# A Minibinder on the Acidic Face of an Acetyltransferase

The surface we are looking at is built from helices, with a patch of small and medium hydrophobic side chains, a tryptophan off to one side, and many aspartates and glutamates. It belongs to a GNAT family N-acetyltransferase from Alphaproteobacteria, and an 81-residue minibinder covers it with its second and third helices. Every structure and outcome here is a computational prediction, and none comes from an assay.

Here is the target: MRIEQAIAIAKHDEHRLVRFMERRSRFLDGLDWDALPEQTAREASMLDDLLDADLAESASYVTWLEGCVAMGVEDIVGVVRFEPGPRPWQLAWVTL

And here is the starting binder: DFIDEMFERMKEIVEENVPNPIVRRRIIEILRILVKKVRRRKKYRGMSREETIEELERKFERVLKIFLPPEQVLDLLAKLQ

Predicted complex (target, then binder):
């Protein structure tokens, strides 16, 4: 595929991830954290860490592709995708 | 407030030590998102100042590790202290 198309797709995935993380954060803000079971709070923290890592990796991938353009790359085999969900625990935390 | 002060310090460190302007900008952009999350977590989970500082340092390390070599990450983390 054209590398410009791959960059557009990767940037779209990054923006989707940011919006997903914002919606999740608003949902979490409404919870009574003192009333949550310890396991539930731990799972929320683990998913939070996974999303932070995904965002950083997504941003690094976009940056790497842009560096490839600067080096004269015009085509790549495929684009790496970064999607929020549809993991079961992500679906449980997205909704409000 | 101290979260804004820490974020400005992180920006200063990245601006002074990461020469590639594209990488520098992306690091700062991602840090802003993660710092905002820490601010919300402190507000809604009752985190202490010390716990909040530790979480901010962990977010800084996480972003730096993705973009930079390990030895440079250690150098930049040391400057935050």
């Amino acid at each position: 595929m054209r590398i410009e198309q791959a960059i557009a797709i990767a940037k779209h995935d990054e923006h989707r991830l940011v919006r997903f993380m914002e919606r999740r954060s608003r949902f979490l803000d409404g919870l009574d954290w003192d009333a949550l079971p310890e396991q539930t709070a731990r799972e929320a923290s683990m998913l939070d860490d996974l999303l932070d890592a995904d965002l950083a990796e997504s941003a690094s991938y976009v940056t790497w592709l842009e560096g490839c353009v600067a080096m004269g790359v015009e085509d790549i085999v495929g684009v790496v995708r970064f999607e929020p969900g549809p993991r079961p625990w992500q679906l449980a935390w997205v909704t409000l | 407030d101290f979260i804004d002060e820490m974020f400005e310090r992180m920006k200063e460190i990245v601006e002074e030590n990461v020469p590639n302007p594209i990488v520098r900008r992306r690091i700062i952009e991602i840090l802003r998102i993660l710092v905002k999350k820490v601010r919300r977590r402190k507000k809604y989970r009752g985190m202490s100042r010390e716990e909040t500082i530790e979480e901010l340092e962990r977010k800084f390390e996480r972003v730096l590790k993705i973009f930079l070599p390990p030895e440079q990450v250690l150098d930049l983390l040391a400057k935050l202290q």

We compare each mutant with the working design, meaning the best sequence so far. Substitutions are always in the binder.

## Along helix 2 and across to helix 3

We begin with V23->M/R45->K. Binder V23 only grazes target T63, while R45 rests against target W33. Under this pair, predicted binding is far worse. The mutant cannot be placed reliably on the target, and we cannot divide the blame between the substitutions.

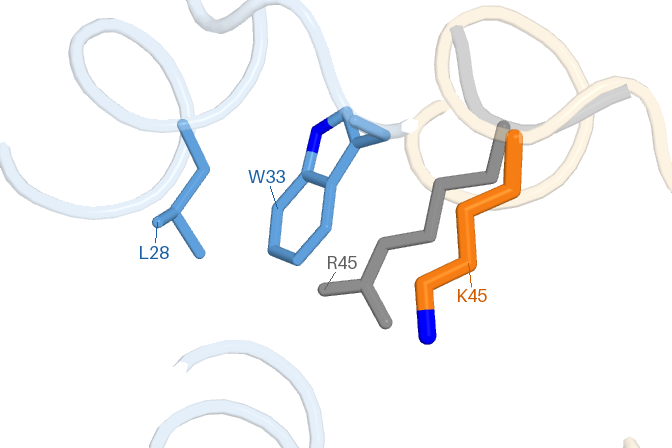
R45->K, laid onto the earlier pose near target L28 and W33, with the old side chain gray, the new one orange and target residues blue. Dashes in these pictures mark polar contacts in a single prediction; the text goes by what most predictions agree on, which may be fewer bonds.

Next comes I30->Y, where the isoleucine sits against target L55 and A59. Modelled binding is far worse than that of the working design. No dependable complex emerges, plausibly because an aromatic ring needs more room than this spot offers.

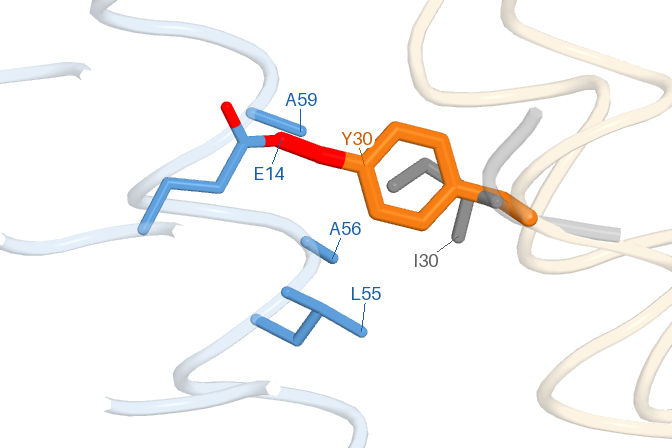
I30->Y beside target E14, L55, A56 and A59.

Now take R26->H/F67->R. Binder R26 forms a salt bridge with target E14, and F67 covers target A59 and S60. It seems that this pair is strongly unfavorable to predicted binding. The binder's placement becomes uncertain, and losing either the charge pair or the aromatic contact could be responsible.

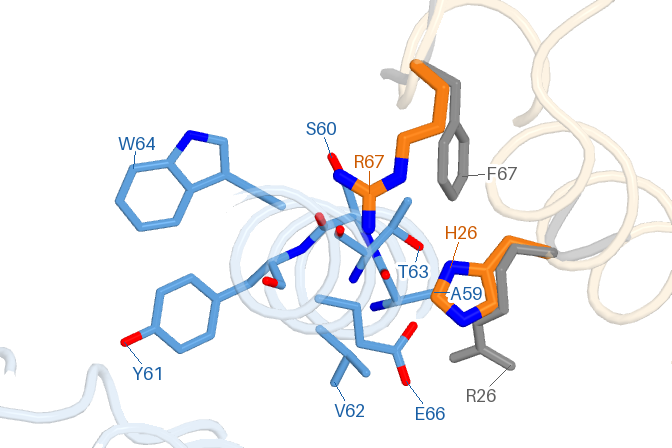
R26->H/F67->R, laid onto the earlier pose, with target residues including A59, S60 and T63.

In I33->S/R45->N, the isoleucine starts out touching target V18 and L55, and the arginine target W33. The computed interaction suffers badly, leaving no trustworthy arrangement to inspect. Serine would probably leave the hydrophobic patch poorly covered, but the asparagine may contribute too.

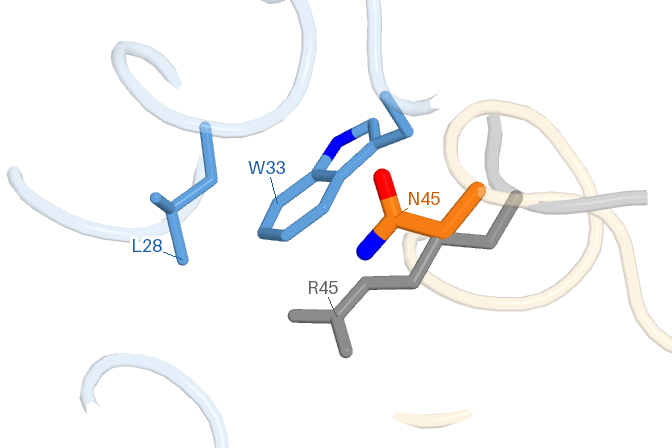
R45->N, laid onto the earlier pose near target L28 and W33.

What about R40->H? This arginine hydrogen-bonds to target S25 and pairs with target D29. The change seems to hurt predicted binding, and the mutant has no well-defined position. Histidine is shorter and mostly neutral, so it is presumably a poor partner for the aspartate.

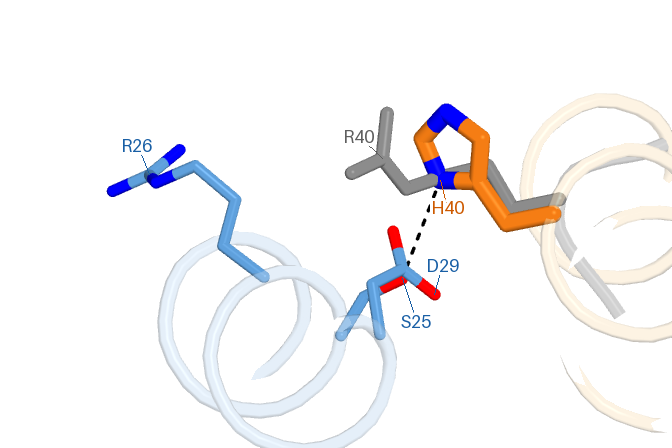
R40->H beside target S25, R26 and D29.

With I30->V, we return to the isoleucine against target L55 and A59. Under this substitution, predicted binding is far better, and the mutant becomes the working design. Valine touches target L55 and A56, while binder R62 and I66 both gain contact with target A53. One less carbon may let the helices settle closer, which would also fit the tyrosine result.

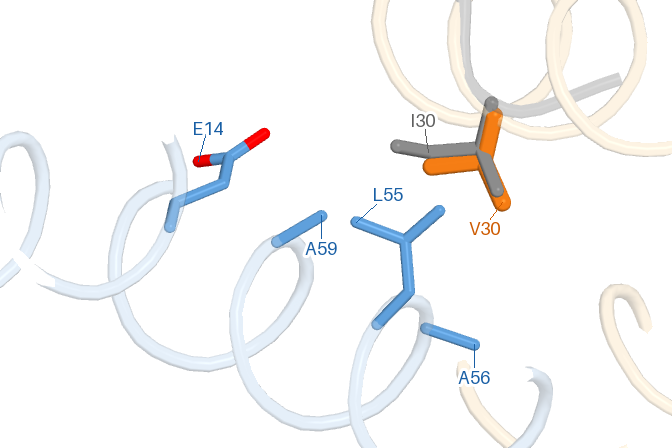
I30->V beside target E14, L55, A56 and A59.

## The two flanks of the interface

F67->W replaces the ring lying over target A59 and S60. Computed binding falls far below that of the working design, and no convincing complex forms. Taken with the earlier mutant carrying arginine here, this suggests a site suited to a hydrophobic ring no larger than phenylalanine's.

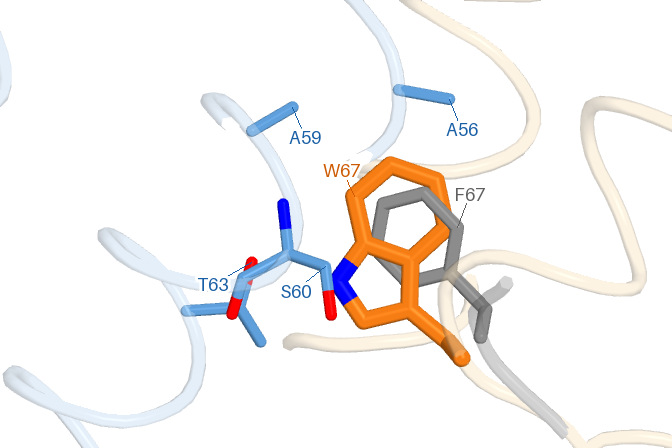
F67->W, laid onto the earlier pose near target A56, A59, S60 and T63.

On the other flank, R45->I replaces the arginine leaning on target W33. Placed in the working design, it seems highly unfavorable to predicted binding. We have no reliable contacts to read, but a side chain branched close to the backbone may fit poorly here, or this design may need the charge.

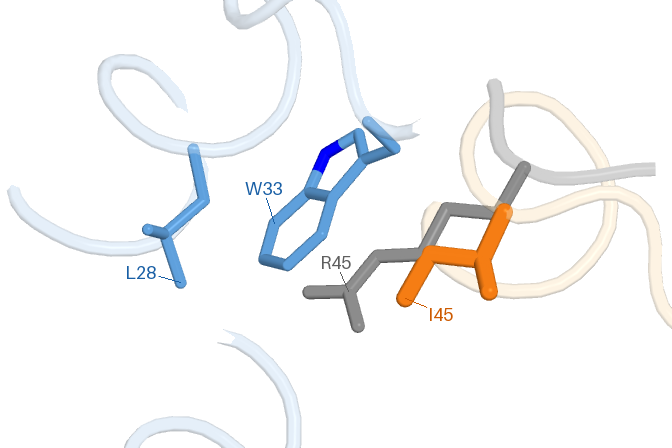
R45->I, laid onto the earlier pose near target L28 and W33.

Back on helix 3, I66->S changes a residue touching target A53, A56 and E57. The modelled interaction benefits, and we carry the serine forward. It stays against target A56 and E57, hydrogen-bonds to E57, and makes a backbone hydrogen bond with target S60. Binder R62 now pairs with target E57, and F67 reaches target T63. Either reduced bulk or added polarity could explain the gain.

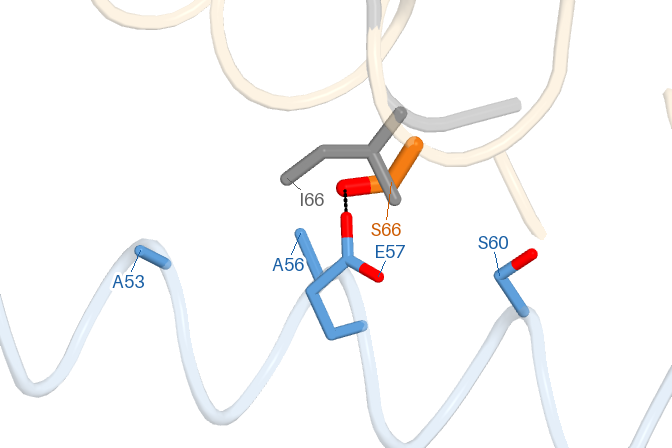
I66->S beside target A53, A56, E57 and S60.

Now consider K37->L/Y44->R. The lysine touches target M21 and bridges to target D48 and D52, while the tyrosine lies against target D29. The change seems to help predicted binding, so both substitutions join the working design.

Leucine keeps the contact with target M21. The new arginine pairs with target D29 and lies along target L28 and W33. Binder R41 gains a salt bridge to target D52 and packing against D48, and binder R45 meets target S45. Each new side chain plausibly suits its neighbors better, but we cannot credit either alone.

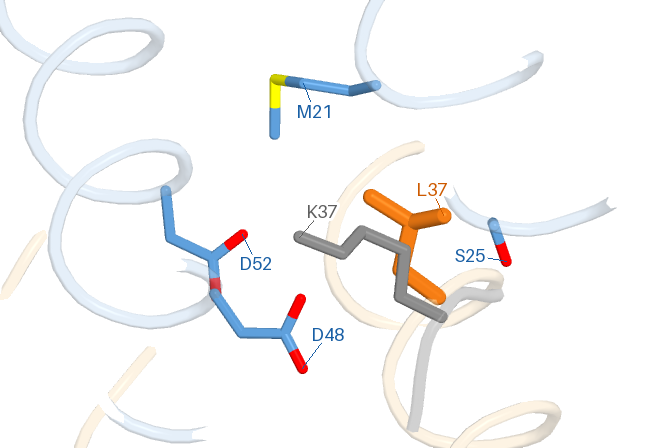
K37->L beside target M21, S25, D48 and D52.

## Helix 2 and the loop before it

In I22->H/R45->L, the isoleucine only brushes target T63. The arginine touches target W33, hydrogen-bonds to target S45 and pairs with target D48. Under this pair, predicted binding is essentially unaffected, and we keep the working design.

Binder H22 hydrogen-bonds to target E66, while L45 retains only target W33. A gain may offset a loss, or binder R44, now also touching that tryptophan, may make position 45 less critical than when isoleucine is tried.

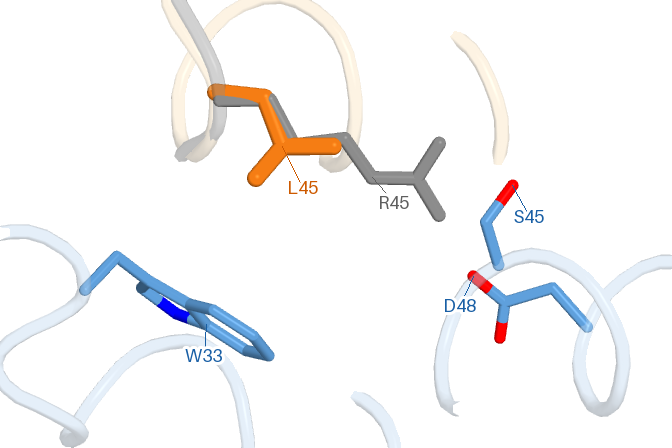
R45->L beside target W33, S45 and D48.

P19->E alters a loop residue with no lasting target contact. Expected binding is on par with that of the working design, so proline stays. The glutamate finds no steady partner either, which probably explains the indifference.

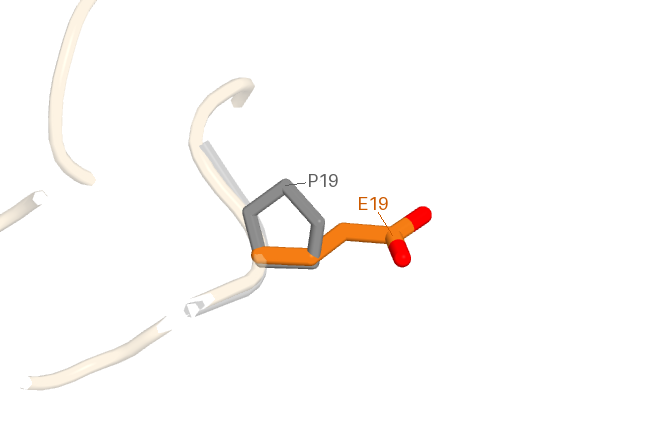
P19->E, with no target residue near enough to draw.

R40->K revisits the arginine that engages target S25 and D29. It seems that this substitution is of little consequence for predicted binding, and it is not kept. Lysine holds the salt bridge to target D29 but loses S25, and binder L37 slips off target M21. Set beside histidine, this suggests that a long, positive side chain is what matters.

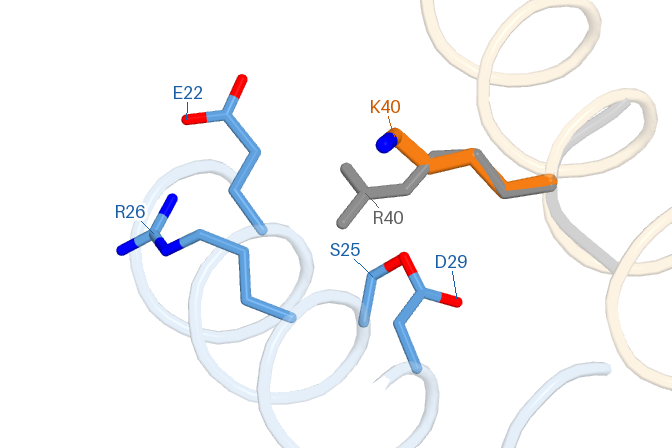
R40->K beside target E22, S25, R26 and D29.

## The contact face of helix 3

R62->M replaces an arginine that touches target A53 and pairs with target E57. The computed interaction is about the same, and the working design stands. Methionine lies against target D52 and A53, binder V30 regains a lapsed contact with target A56, and L37 loses target M21. The new packing may make up for the salt bridge.

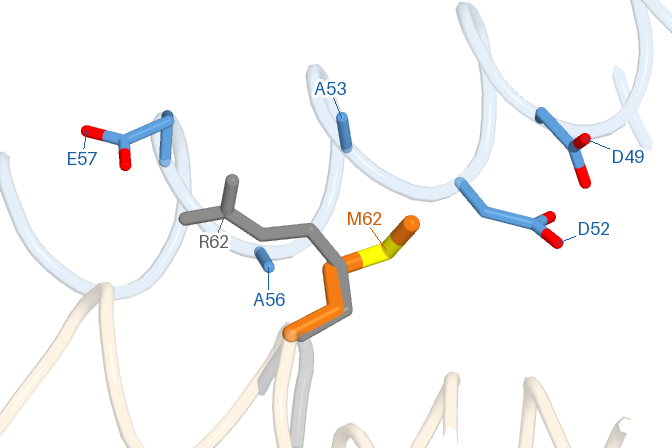
R62->M beside target D49, D52, A53, A56 and E57.

R45->H/R62->F replaces two arginines, the first engaging target W33, S45 and D48, the second target A53 and E57. The change seems to do little to predicted binding, and neither substitution is carried forward.

Histidine keeps only target W33, while phenylalanine spreads over target D49, D52 and A53. Binder R44 adds a hydrogen bond to the backbone of target S25, and binder R58 pairs with target D49. These gains may balance the lost charge pairs.

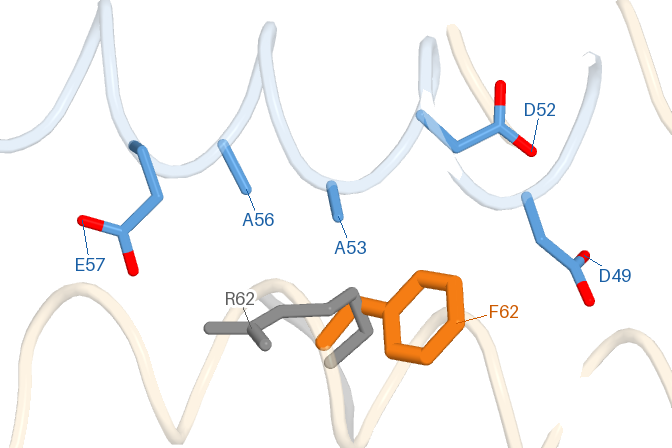
R62->F beside target D49, D52, A53, A56 and E57.

S66->A takes the hydroxyl from a serine that touches target A56 and hydrogen-bonds with target E57 and S60. Under this substitution, modelled binding is practically unaffected, so serine stays. Alanine preserves the packing and the backbone bond with target S60, but the hydrogen bond to E57 goes, as does binder R62's salt bridge. Serine's advantage over isoleucine therefore probably comes from its size.

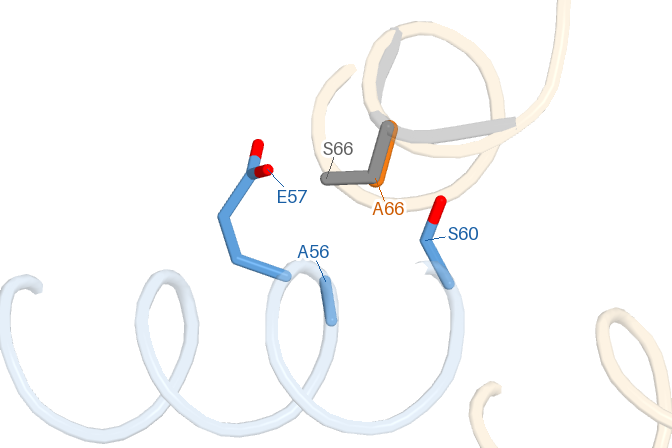
S66->A beside target A56, E57 and S60.

## The interface as a whole

The best design of the series carries I30->V/K37->L/Y44->R/I66->S. It is predicted to bind far better than the start, with a confidently modelled interface.

Here is its sequence: DFIDEMFERMKEIVEENVPNPIVRRRIIEVLRILVKLVRRRKKRRGMSREETIEELERKFERVLKSFLPPEQVLDLLAKLQ

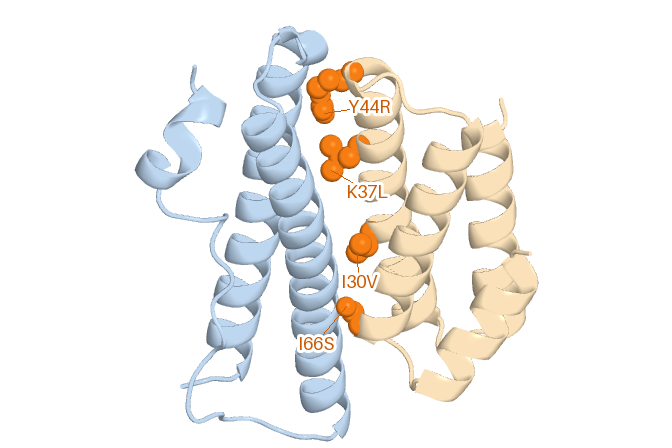
The final complex, with the target pale blue, the binder pale orange and side chains that differ from the start as orange spheres.

So what does this target want? The predictions favor a hydrophobic center, with binder V30, I33 and L37 covering target L55, V18 and M21. They favor compact side chains at two binder positions, valine at 30 and serine or alanine at 66, along with phenylalanine at 67 over target A59, S60 and T63.

Around that center, they favor long, positive side chains. Binder R26 meets target E14, R40 and R44 meet target D29, and R41 and K59 meet the cluster of target D48, D49 and D52. Lysine also serves at binder position 40, and position 62 accepts hydrophobic packing in place of charge. Position 45 tolerates leucine or histidine, though we see that only in paired substitutions with R44 present.

In the binder, the predictions argue against tyrosine at 30, tryptophan at 67, a bulky isoleucine at 66, histidine at 40 and, at least without R44, isoleucine at 45. On this surface, a side chain's fit appears to count for more than its bulk.